# Editing an antibody Fv against a bacterial nucleotidyl transferase domain protein

The target, a bacterial polymerase nucleotidyl transferase domain-containing protein: MIDLDTYQTQIADICKALAIKRLDLVGSAARDDFCPLDSDIDVLVEFEGSADLFHRYFELKARLEALFGKKVDVIQARAVKNPYVRKTIERDRILVYGA

The starting Fv: VH: EVQLVESGGGLVQPGGSLRLSCAASGFTFSVYLMNWVRQAPGKGLEWVGEIENKLFNYTTHYAESVKGRFTISRDDSKNSLYLQMNSLKTEDTAVYYCARDDDPTGTSFSYSYTLDPWGQGTTVTVSS VL: DIVMTQTPLSLSVTPGQPASISCKSSQSLEYSPGKNALNWVLQKPGQSPQRLIYEASNRASGVPDRFSGSGSGTDFTLKISRVEAEDVGVYYCMQNWYLYTFGQGTKLEIK

Predicted complex (target, then binder):
């Protein structure tokens, strides 16, 4: 499991700058089977509004990759359509920023 | 067999209202996200909106062209999807399809989902 | 909004010959390296739409292998290696990176 306390302020600044409503860790980064050397980081995002989403999406990805020094996969919450994957996300998700 | 059947189309005057229904069978309707898509005569397809399942509080999303005028709802106990159309305009004339969000991979955080199946459509004509 | 532009808008093909349809998006649909939020849909005459291709290159169940999708970023192509009479209809590309947006459609006819 990744140490969120180390990054809390920087993540909050990124999310404010990109108008992010909510950001969560999901996948292995939210579980005990996270491998720091091998695992990518998956984050689930809800954006405020729809303006300039392409830029905000890839800027979020880039800034989090620079912050963590690892590949980050950004997943829009609304893009998760499989109901069983949604249940898994709700079970494992760890809030990082927002409501 | 997975099936979606739309109904409730008809002739209505500008400014009027109409309610469309979509009856689902052959799958667990309550766990799937559902969509409305329309096609004006001789034109291409236009996404109208979607509604999420109960786990995501039945949240709805709409195309800008219909926002504020159309409302999507569902009744999971009746396996039914609805589209309430208010303040209708002539440009709302179209065949209206319901469609299910389906993710054939079912396993990953990906954009592998698409619309499948589609219903047969119901025709709405908005004319003076 | 993400704008999807198809070319050509109409295509007339001799049976047994190949066909190719181009789709361009106003912004990249690549959400991860090699993975693109792009779909192809077919509407046969008098029928409701049906899915053909998802994630740019994956054929949906029951779609013949003469259909193939390719491309990345903003440029995508649907190819039919040997057009058959049953392939007539209107082909749409559709992005699902953010909500759904369709291209204008390409009408395929047999000449």
């Amino acid at each position: 499991m990744i140490d969120l306390d180390t990054y809390q302020t920087q993540i909050a600044d990124i999310c404010k700058a990109l108008a992010i409503k909510r950001l969560d860790l999901v996948g292995s980064a939210a579980r005990d089977d996270f491998c720091p050397l091998d695992s990518d980081i998956d984050v689930l995002v809800e954006f405020e509004g729809s303006a300039d989403l392409f830029h905000r999406y890839f800027e979020l990805k880039a800034r989090l990759e620079a912050l963590f020094g690892k590949k980050v996969d950004v997943i829009q919450a609304r893009a998760v359509k499989n109901p069983y994957v949604r249940k898994t996300i709700e079970r494992d998700r760890i809030l990082v920023y927002g409501a | 067999e997975v099936q979606l059947v739309e109904s409730g189309g008809g002739l209505v005057q500008p400014g009027g209202s109409l309610r469309l229904s979509c009856a689902a069978s052959g799958f667990t309707f309550s766990v799937y996200l559902m969509n409305w898509v329309r096609q004006a005569p001789g034109k291409g397809l236009e996404w109208v909106g979607e509604i999420e399942n109960k786990l995501f509080n039945y949240t709805t999303h709409y195309a800008e062209s219909v926002k504020g005028r159309f409302t999507i709802s569902r009744d999971d106990s009746k396996n039914s999807l609805y589209l309430q159309m208010n303040s209708l305009k002539t440009e709302d004339t179209a065949v209206y399809y319901c469609a299910r969000d389906d993710d054939p991979t079912g396993t990953s955080f990906s954009y592998s989902y698409t619309l499948d199946p589609w219903g047969q459509g119901t025709t709405v004509t908005v004319s003076s | 909004d993400i704008v999807m532009t198809q070319t050509p808008l109409s295509l007339s093909v001799t049976p047994g010959q190949p066909a190719s349809i181009s789709c361009k998006s106003s912004q990249s649909l690549e959400y991860s390296p090699g993975k693109n939020a792009l779909n192809w849909v077919l509407q046969k005459p008098g029928q409701s739409p049906q899915r053909l291709i998802y994630e740019a290159s994956n054929r949906a169940s029951g779609v013949p292998d003469r259909f193939s999708g390719s491309g990345s970023g903003t440029d995508f192509t649907l190819k039919i290696s040997r057009v058959e009479a049953e392939d007539v209809g209107v082909y749409y590309c559709m992005q699902n990176w953010y909500l759904y947006t369709f291209g204008q459609g390409t009408k395929l006819e047999i000449k």

Numbering runs sequentially along each chain, not by an antibody scheme. The site includes the basic target residues Arg78, Lys81, Arg86 and Lys87 and a hydrophobic patch of Leu53, Phe54 and Tyr57. Target Asp42, Ile75, Val85 and Ile89 lie by the heavy chain's CDR-H3 loop.

All structures and binding changes here are computational predictions, not observations. Each step modifies the working design, the best so far, and is compared with it.

## Step 1: heavy-chain Asp103Asn and light-chain Tyr31Phe

Asp103 in CDR-H3 rests against target Asn82, while Tyr31 in CDR-L1 grazes target Tyr57 and Phe58. The pair ranks worse and is dropped. No reliable pose emerges, and this step cannot separate the edits.

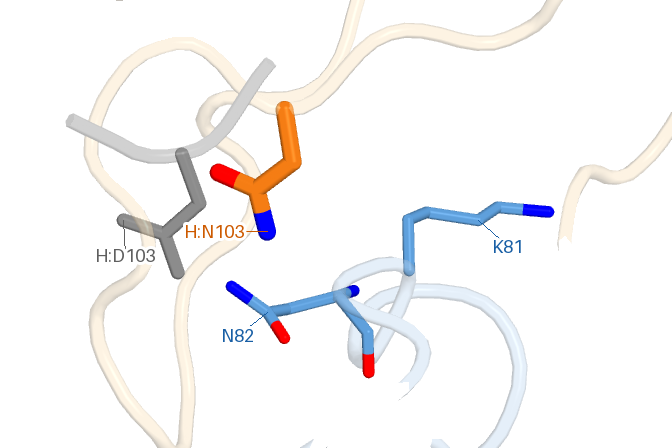
Heavy-chain Asp103Asn near target Lys81 and Asn82, with the old side chain gray, the new one orange and target residues blue. In every panel, a dashed line is a polar contact in that particular model; the text goes by what most predictions agree on, which may be fewer bonds.

## Step 2: heavy-chain Asp103Asn

Now the only edit turns the acid beside target Asn82 into a neutral amide. It underperforms in silico, again without a dependable pose. Since shape hardly changes, the negative charge probably matters.

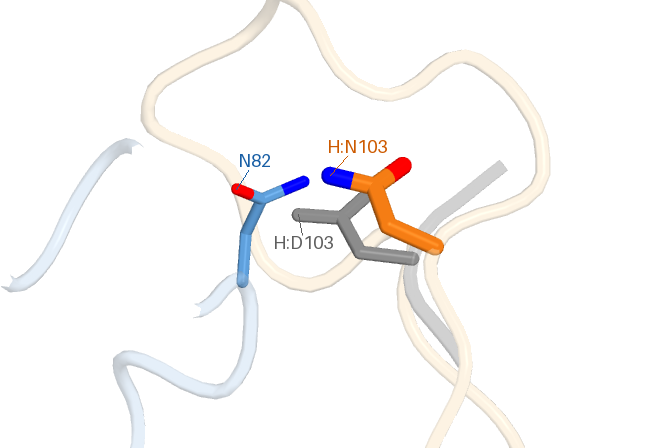
Heavy-chain Asp103Asn, overlaid on the earlier pose, with target Asn82.

## Step 3: light-chain Trp97Leu

Trp97 in CDR-L3 covers target Leu53, Phe54 and Tyr57 and makes a backbone hydrogen bond to Gln76. Leucine ranks about the same, so tryptophan stays. Of those partners, leucine keeps only Leu53. The pose shifts, and new hydrogen bonds elsewhere, to target Ser50, Arg78 and Asn82, may offset the loss.

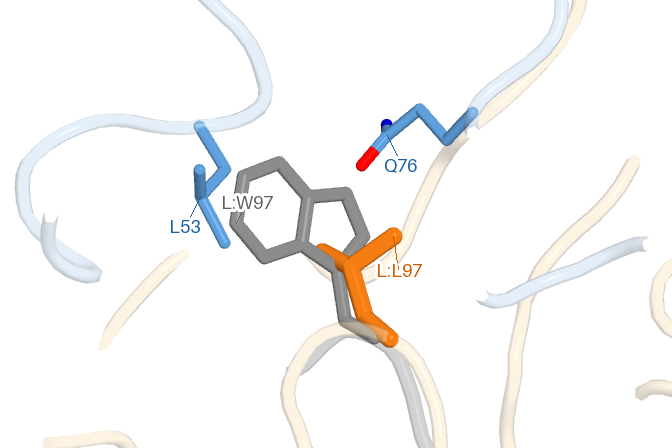
Light-chain Trp97Leu with target Leu53 and Gln76, the old binder overlaid on the new pose.

## Step 4: heavy-chain Glu52Tyr

Glu52 in CDR-H2 forms a salt bridge with target Arg86. Tyrosine is computed to be unfavorable. The binder cannot be placed with confidence, plausibly because a bulky neutral ring cannot replace the charge pair.

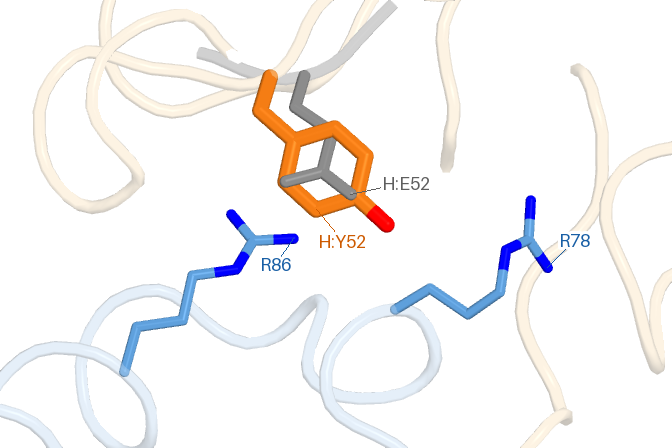
Heavy-chain Glu52Tyr with target Arg78 and Arg86.

## Step 5: heavy-chain Thr107Leu and Tyr113Leu

In CDR-H3, Thr107 brushes target Val85, and Tyr113 lies against target Ala79 and Lys81. Together the leucines rank worse. The pose is uncertain; lost aromatic packing is one possible cause, but either edit could be responsible.

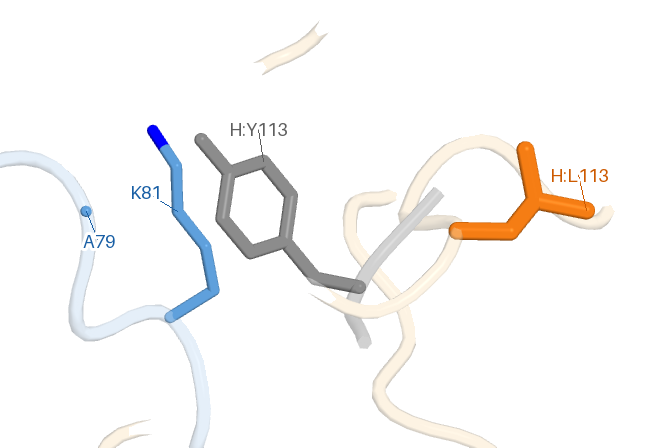
Heavy-chain Tyr113Leu, overlaid on the earlier pose, with target Ala79 and Lys81.

## Step 6: heavy-chain Glu52Trp and Gly106Leu

Glu52 pairs with target Arg86, and Gly106 in CDR-H3 just reaches target Asn82 and Val85. The combination is expected to reduce affinity. With no trustworthy pose, charge loss and loop crowding both remain possible explanations.

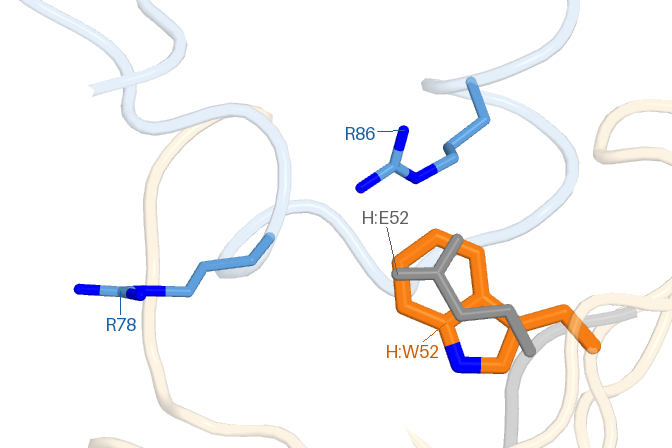
Heavy-chain Glu52Trp with target Arg78 and Arg86.

## Step 7: heavy-chain Val31Asp

Val31 in CDR-H1 sits against target Pro83. Aspartate ranks far better and enters the working design. It keeps that contact and adds a salt bridge to target Lys87, while heavy-chain Asn53 gains a hydrogen bond to target Arg86. An extra acid likely complements this basic helix.

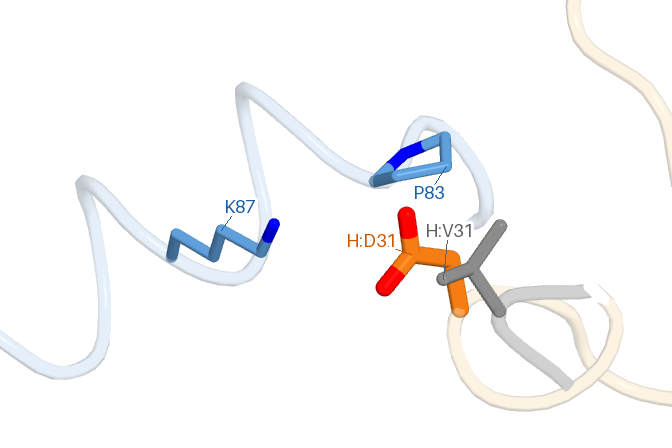
Heavy-chain Val31Asp with target Pro83 and Lys87.

## Step 8: heavy-chain Tyr113Trp

Tyr113 contacts target Ala79 and Lys81. Tryptophan underperforms in silico. It keeps both partners, but heavy-chain His61, Asp103 and Phe109 lose packing against target Arg78, Asn82 and Asp42, respectively. The larger ring may nudge the interface out of place.

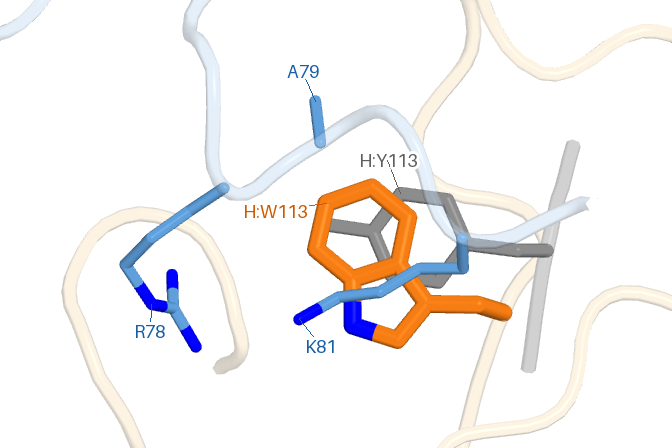
Heavy-chain Tyr113Trp with target Arg78, Ala79 and Lys81.

## Step 9: heavy-chain Tyr111Trp and light-chain Ser28Ile

Tyr111 in CDR-H3 hydrogen-bonds to target Gln76 and touches Ala79; Ser28 in CDR-L1 skims target Phe54. This variant ranks worse. The new tryptophan meets target Tyr57, Gln76 and Ala79, and isoleucine meets Phe54. However, Gln76 loses its hydrogen bonds to heavy-chain position 111 and light-chain Trp97, which may outweigh the added packing.

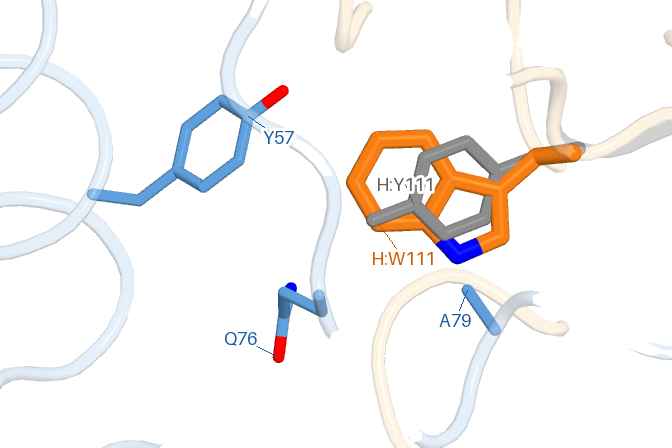
Heavy-chain Tyr111Trp with target Tyr57, Gln76 and Ala79.

## Step 10: heavy-chain Leu33Glu

Leu33 in CDR-H1 leans on target Lys81 and Arg86. The ranking is essentially unchanged, and leucine stays. Glutamate forms salt bridges with both, while heavy-chain His61 loses packing against target Arg78. The cost of stripping water from the acid may cancel the gain.

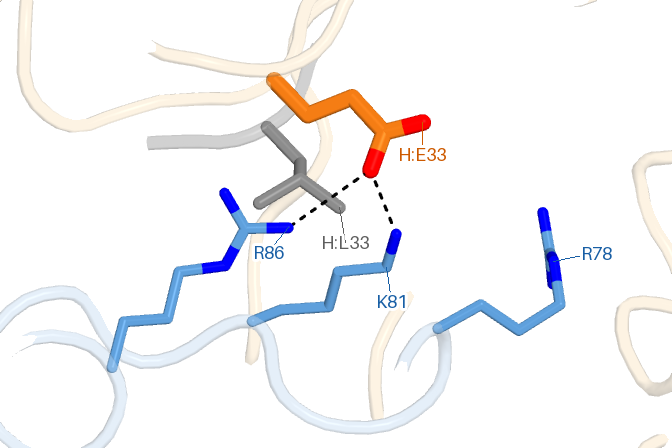
Heavy-chain Leu33Glu with target Arg78, Lys81 and Arg86.

## Step 11: heavy-chain Phe109Arg and Tyr111Trp

Phe109 in CDR-H3 nestles among target Val26, Asp42, Ile75 and Ile89, while Tyr111 engages target Gln76 and Ala79. The pair is computed to be unfavorable. Arginine bridges to Asp42 but otherwise keeps only Ile75, and tryptophan again trades a hydrogen bond for packing. Either loss could explain the result.

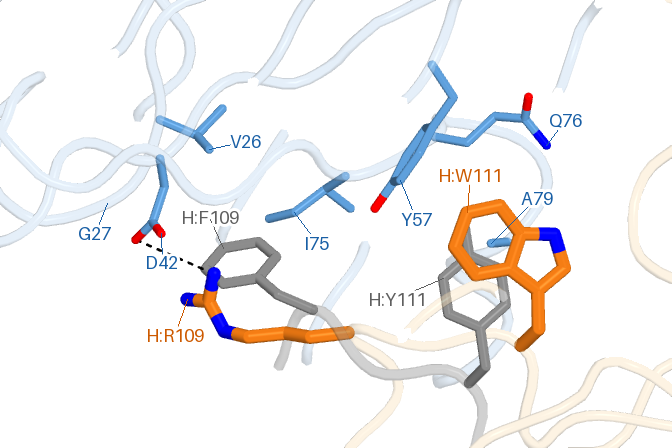
Heavy-chain Phe109Arg and Tyr111Trp with target residues including Val26, Asp42, Ile75 and Gln76.

## Step 12: heavy-chain Asp103Lys

This edit reverses the charge beside target Asn82. It ranks far worse, with no credible pose. Together with the asparagine result, this suggests that the basic surface around target Lys81 favors an acid and repels a base.

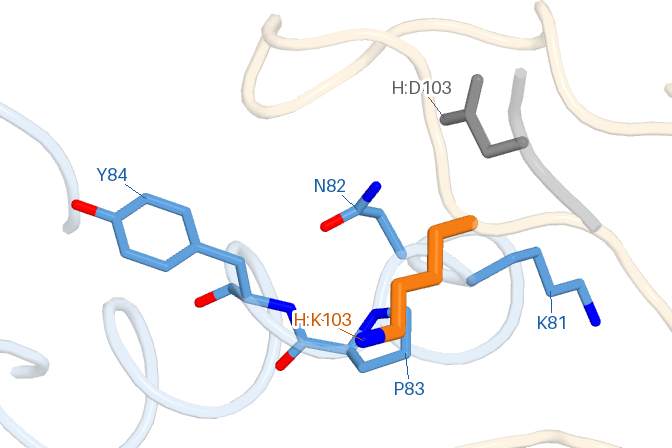
Heavy-chain Asp103Lys, overlaid on the earlier pose, with target Lys81, Asn82, Pro83 and Tyr84.

## Step 13: heavy-chain Ser110Phe

Ser110 in CDR-H3 has only glancing contact with target Ala79. Phenylalanine is expected to reduce affinity sharply. No reliable pose results, and the contacts do not explain why; perhaps the loop cannot accommodate a ring.

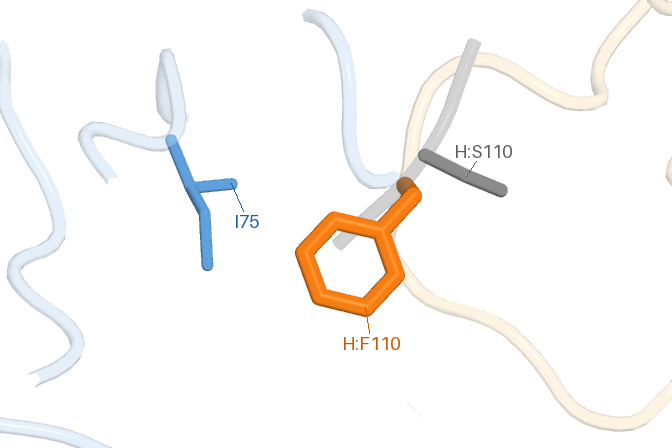
Heavy-chain Ser110Phe with target Ile75.

## Step 14: heavy-chain Phe56Trp and Ser108Arg

Phe56 in CDR-H2 rests on target Ala77 and Arg86, and Ser108 in CDR-H3 grazes target Val85. The pair outperforms the working design in silico, and both edits are kept. Tryptophan adds contact with target Val80 and Glu90, hydrogen-bonding to the latter. Arginine lies along Val85 and forms a salt bridge with target Asp42. Both plausibly help by combining packing with a polar partner, but their shares are unknown.

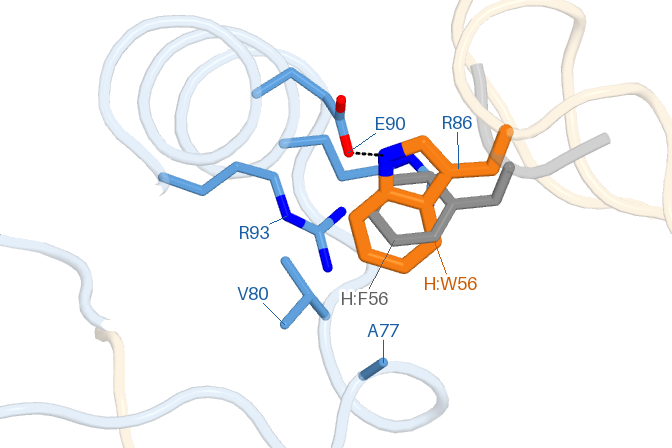
Heavy-chain Phe56Trp with target Ala77, Val80, Arg86, Glu90 and Arg93.

## Step 15: heavy-chain Asp101Tyr

Asp101 in CDR-H3 sits against target Lys81 in a salt bridge. With tyrosine the design ranks far worse and has no dependable pose. Lost charge pairing, added bulk or both are likely responsible.

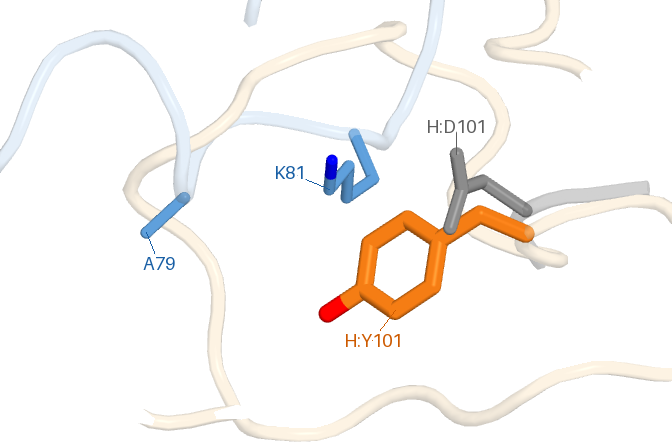
Heavy-chain Asp101Tyr, overlaid on the earlier pose, with target Ala79 and Lys81.

## Step 16: heavy-chain Glu52Asp

The acid paired with target Arg86 is shortened by one methylene. This is computed to be unfavorable. The salt bridge survives, so charge alone seems insufficient; glutamate's reach may give better geometry.

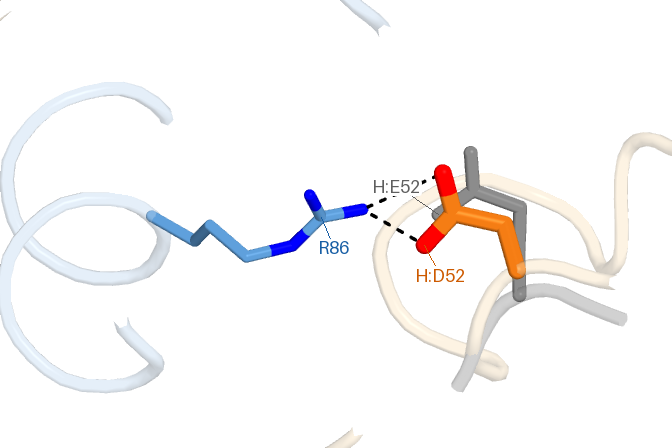
Heavy-chain Glu52Asp with target Arg86.

## Step 17: light-chain Leu99Asp

Leu99 in CDR-L3 lies against target Arg78. Aspartate is expected to enhance affinity and is carried forward. It forms a salt bridge with Arg78, probably a better match than a hydrocarbon. Meanwhile, heavy-chain Arg108 gains packing against target Ile75 and Ile89, and heavy-chain Phe109 leaves target Asp42.

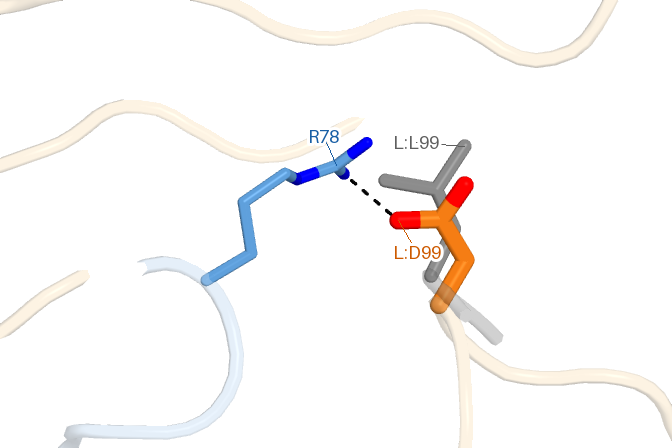
Light-chain Leu99Asp with target Arg78.

## Step 18: heavy-chain Asp101Glu

The acid paired with target Lys81 grows by one methylene. The variant underperforms in silico and is set aside. The bridge persists, but heavy-chain Trp56 loses target Glu90 and heavy-chain Arg108 loses target Ile89, suggesting that the extra length disturbs the wider fit.

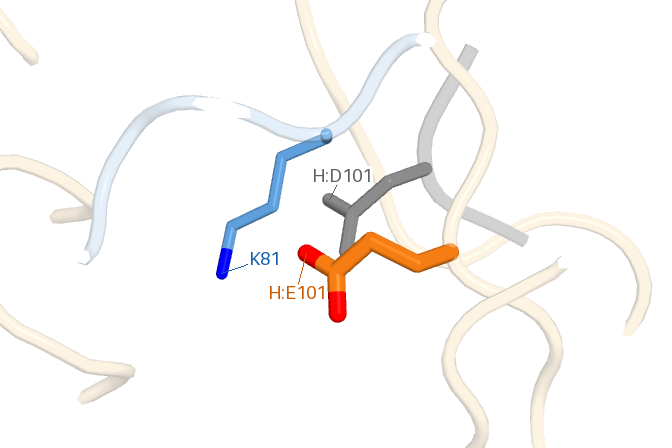
Heavy-chain Asp101Glu with target Lys81.

## The final design and what this target wants

The best design carries heavy-chain Val31Asp, Phe56Trp and Ser108Arg plus light-chain Leu99Asp. It ranks far better than the start, with a confidently predicted interface.

Its sequence: VH: EVQLVESGGGLVQPGGSLRLSCAASGFTFSDYLMNWVRQAPGKGLEWVGEIENKLWNYTTHYAESVKGRFTISRDDSKNSLYLQMNSLKTEDTAVYYCARDDDPTGTRFSYSYTLDPWGQGTTVTVSS VL: DIVMTQTPLSLSVTPGQPASISCKSSQSLEYSPGKNALNWVLQKPGQSPQRLIYEASNRASGVPDRFSGSGSGTDFTLKISRVEAEDVGVYYCMQNWYDYTFGQGTKLEIK

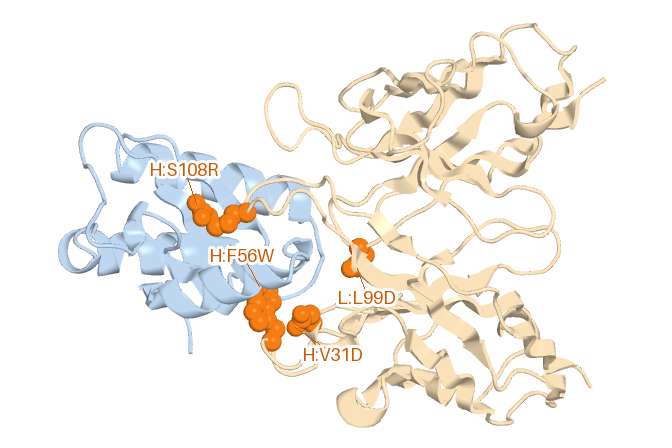
The final complex, with the target pale blue, the binder pale orange and the edited side chains as orange spheres.

The predictions favor acids facing the target's basic surface: heavy-chain Glu50 and Asp101 for Lys81, heavy-chain Glu52 for Arg86, light-chain Asp99 for Arg78, and heavy-chain Asp103 beside Asn82. Heavy-chain Asp31 is also favored, although its bridge to target Lys87 is absent from the final model.

Aromatic residues supply much of the modelled packing: heavy-chain Trp56, Phe109, Tyr111 and Tyr113, and light-chain Tyr98 and Trp97, though leucine does about as well at the last. Heavy-chain Arg108, favored jointly with Trp56, reaches target Asp42 despite lying near the like-charged target Arg31.

On the heavy chain, the predictions argue against neutralizing or reversing Asp103, resizing the acids at 52 and 101, or enlarging Ser110 or Tyr113. Variants that give up hydrogen bonds to target Gln76 also rank worse. New salt bridges appear to help only where the surrounding fit is preserved.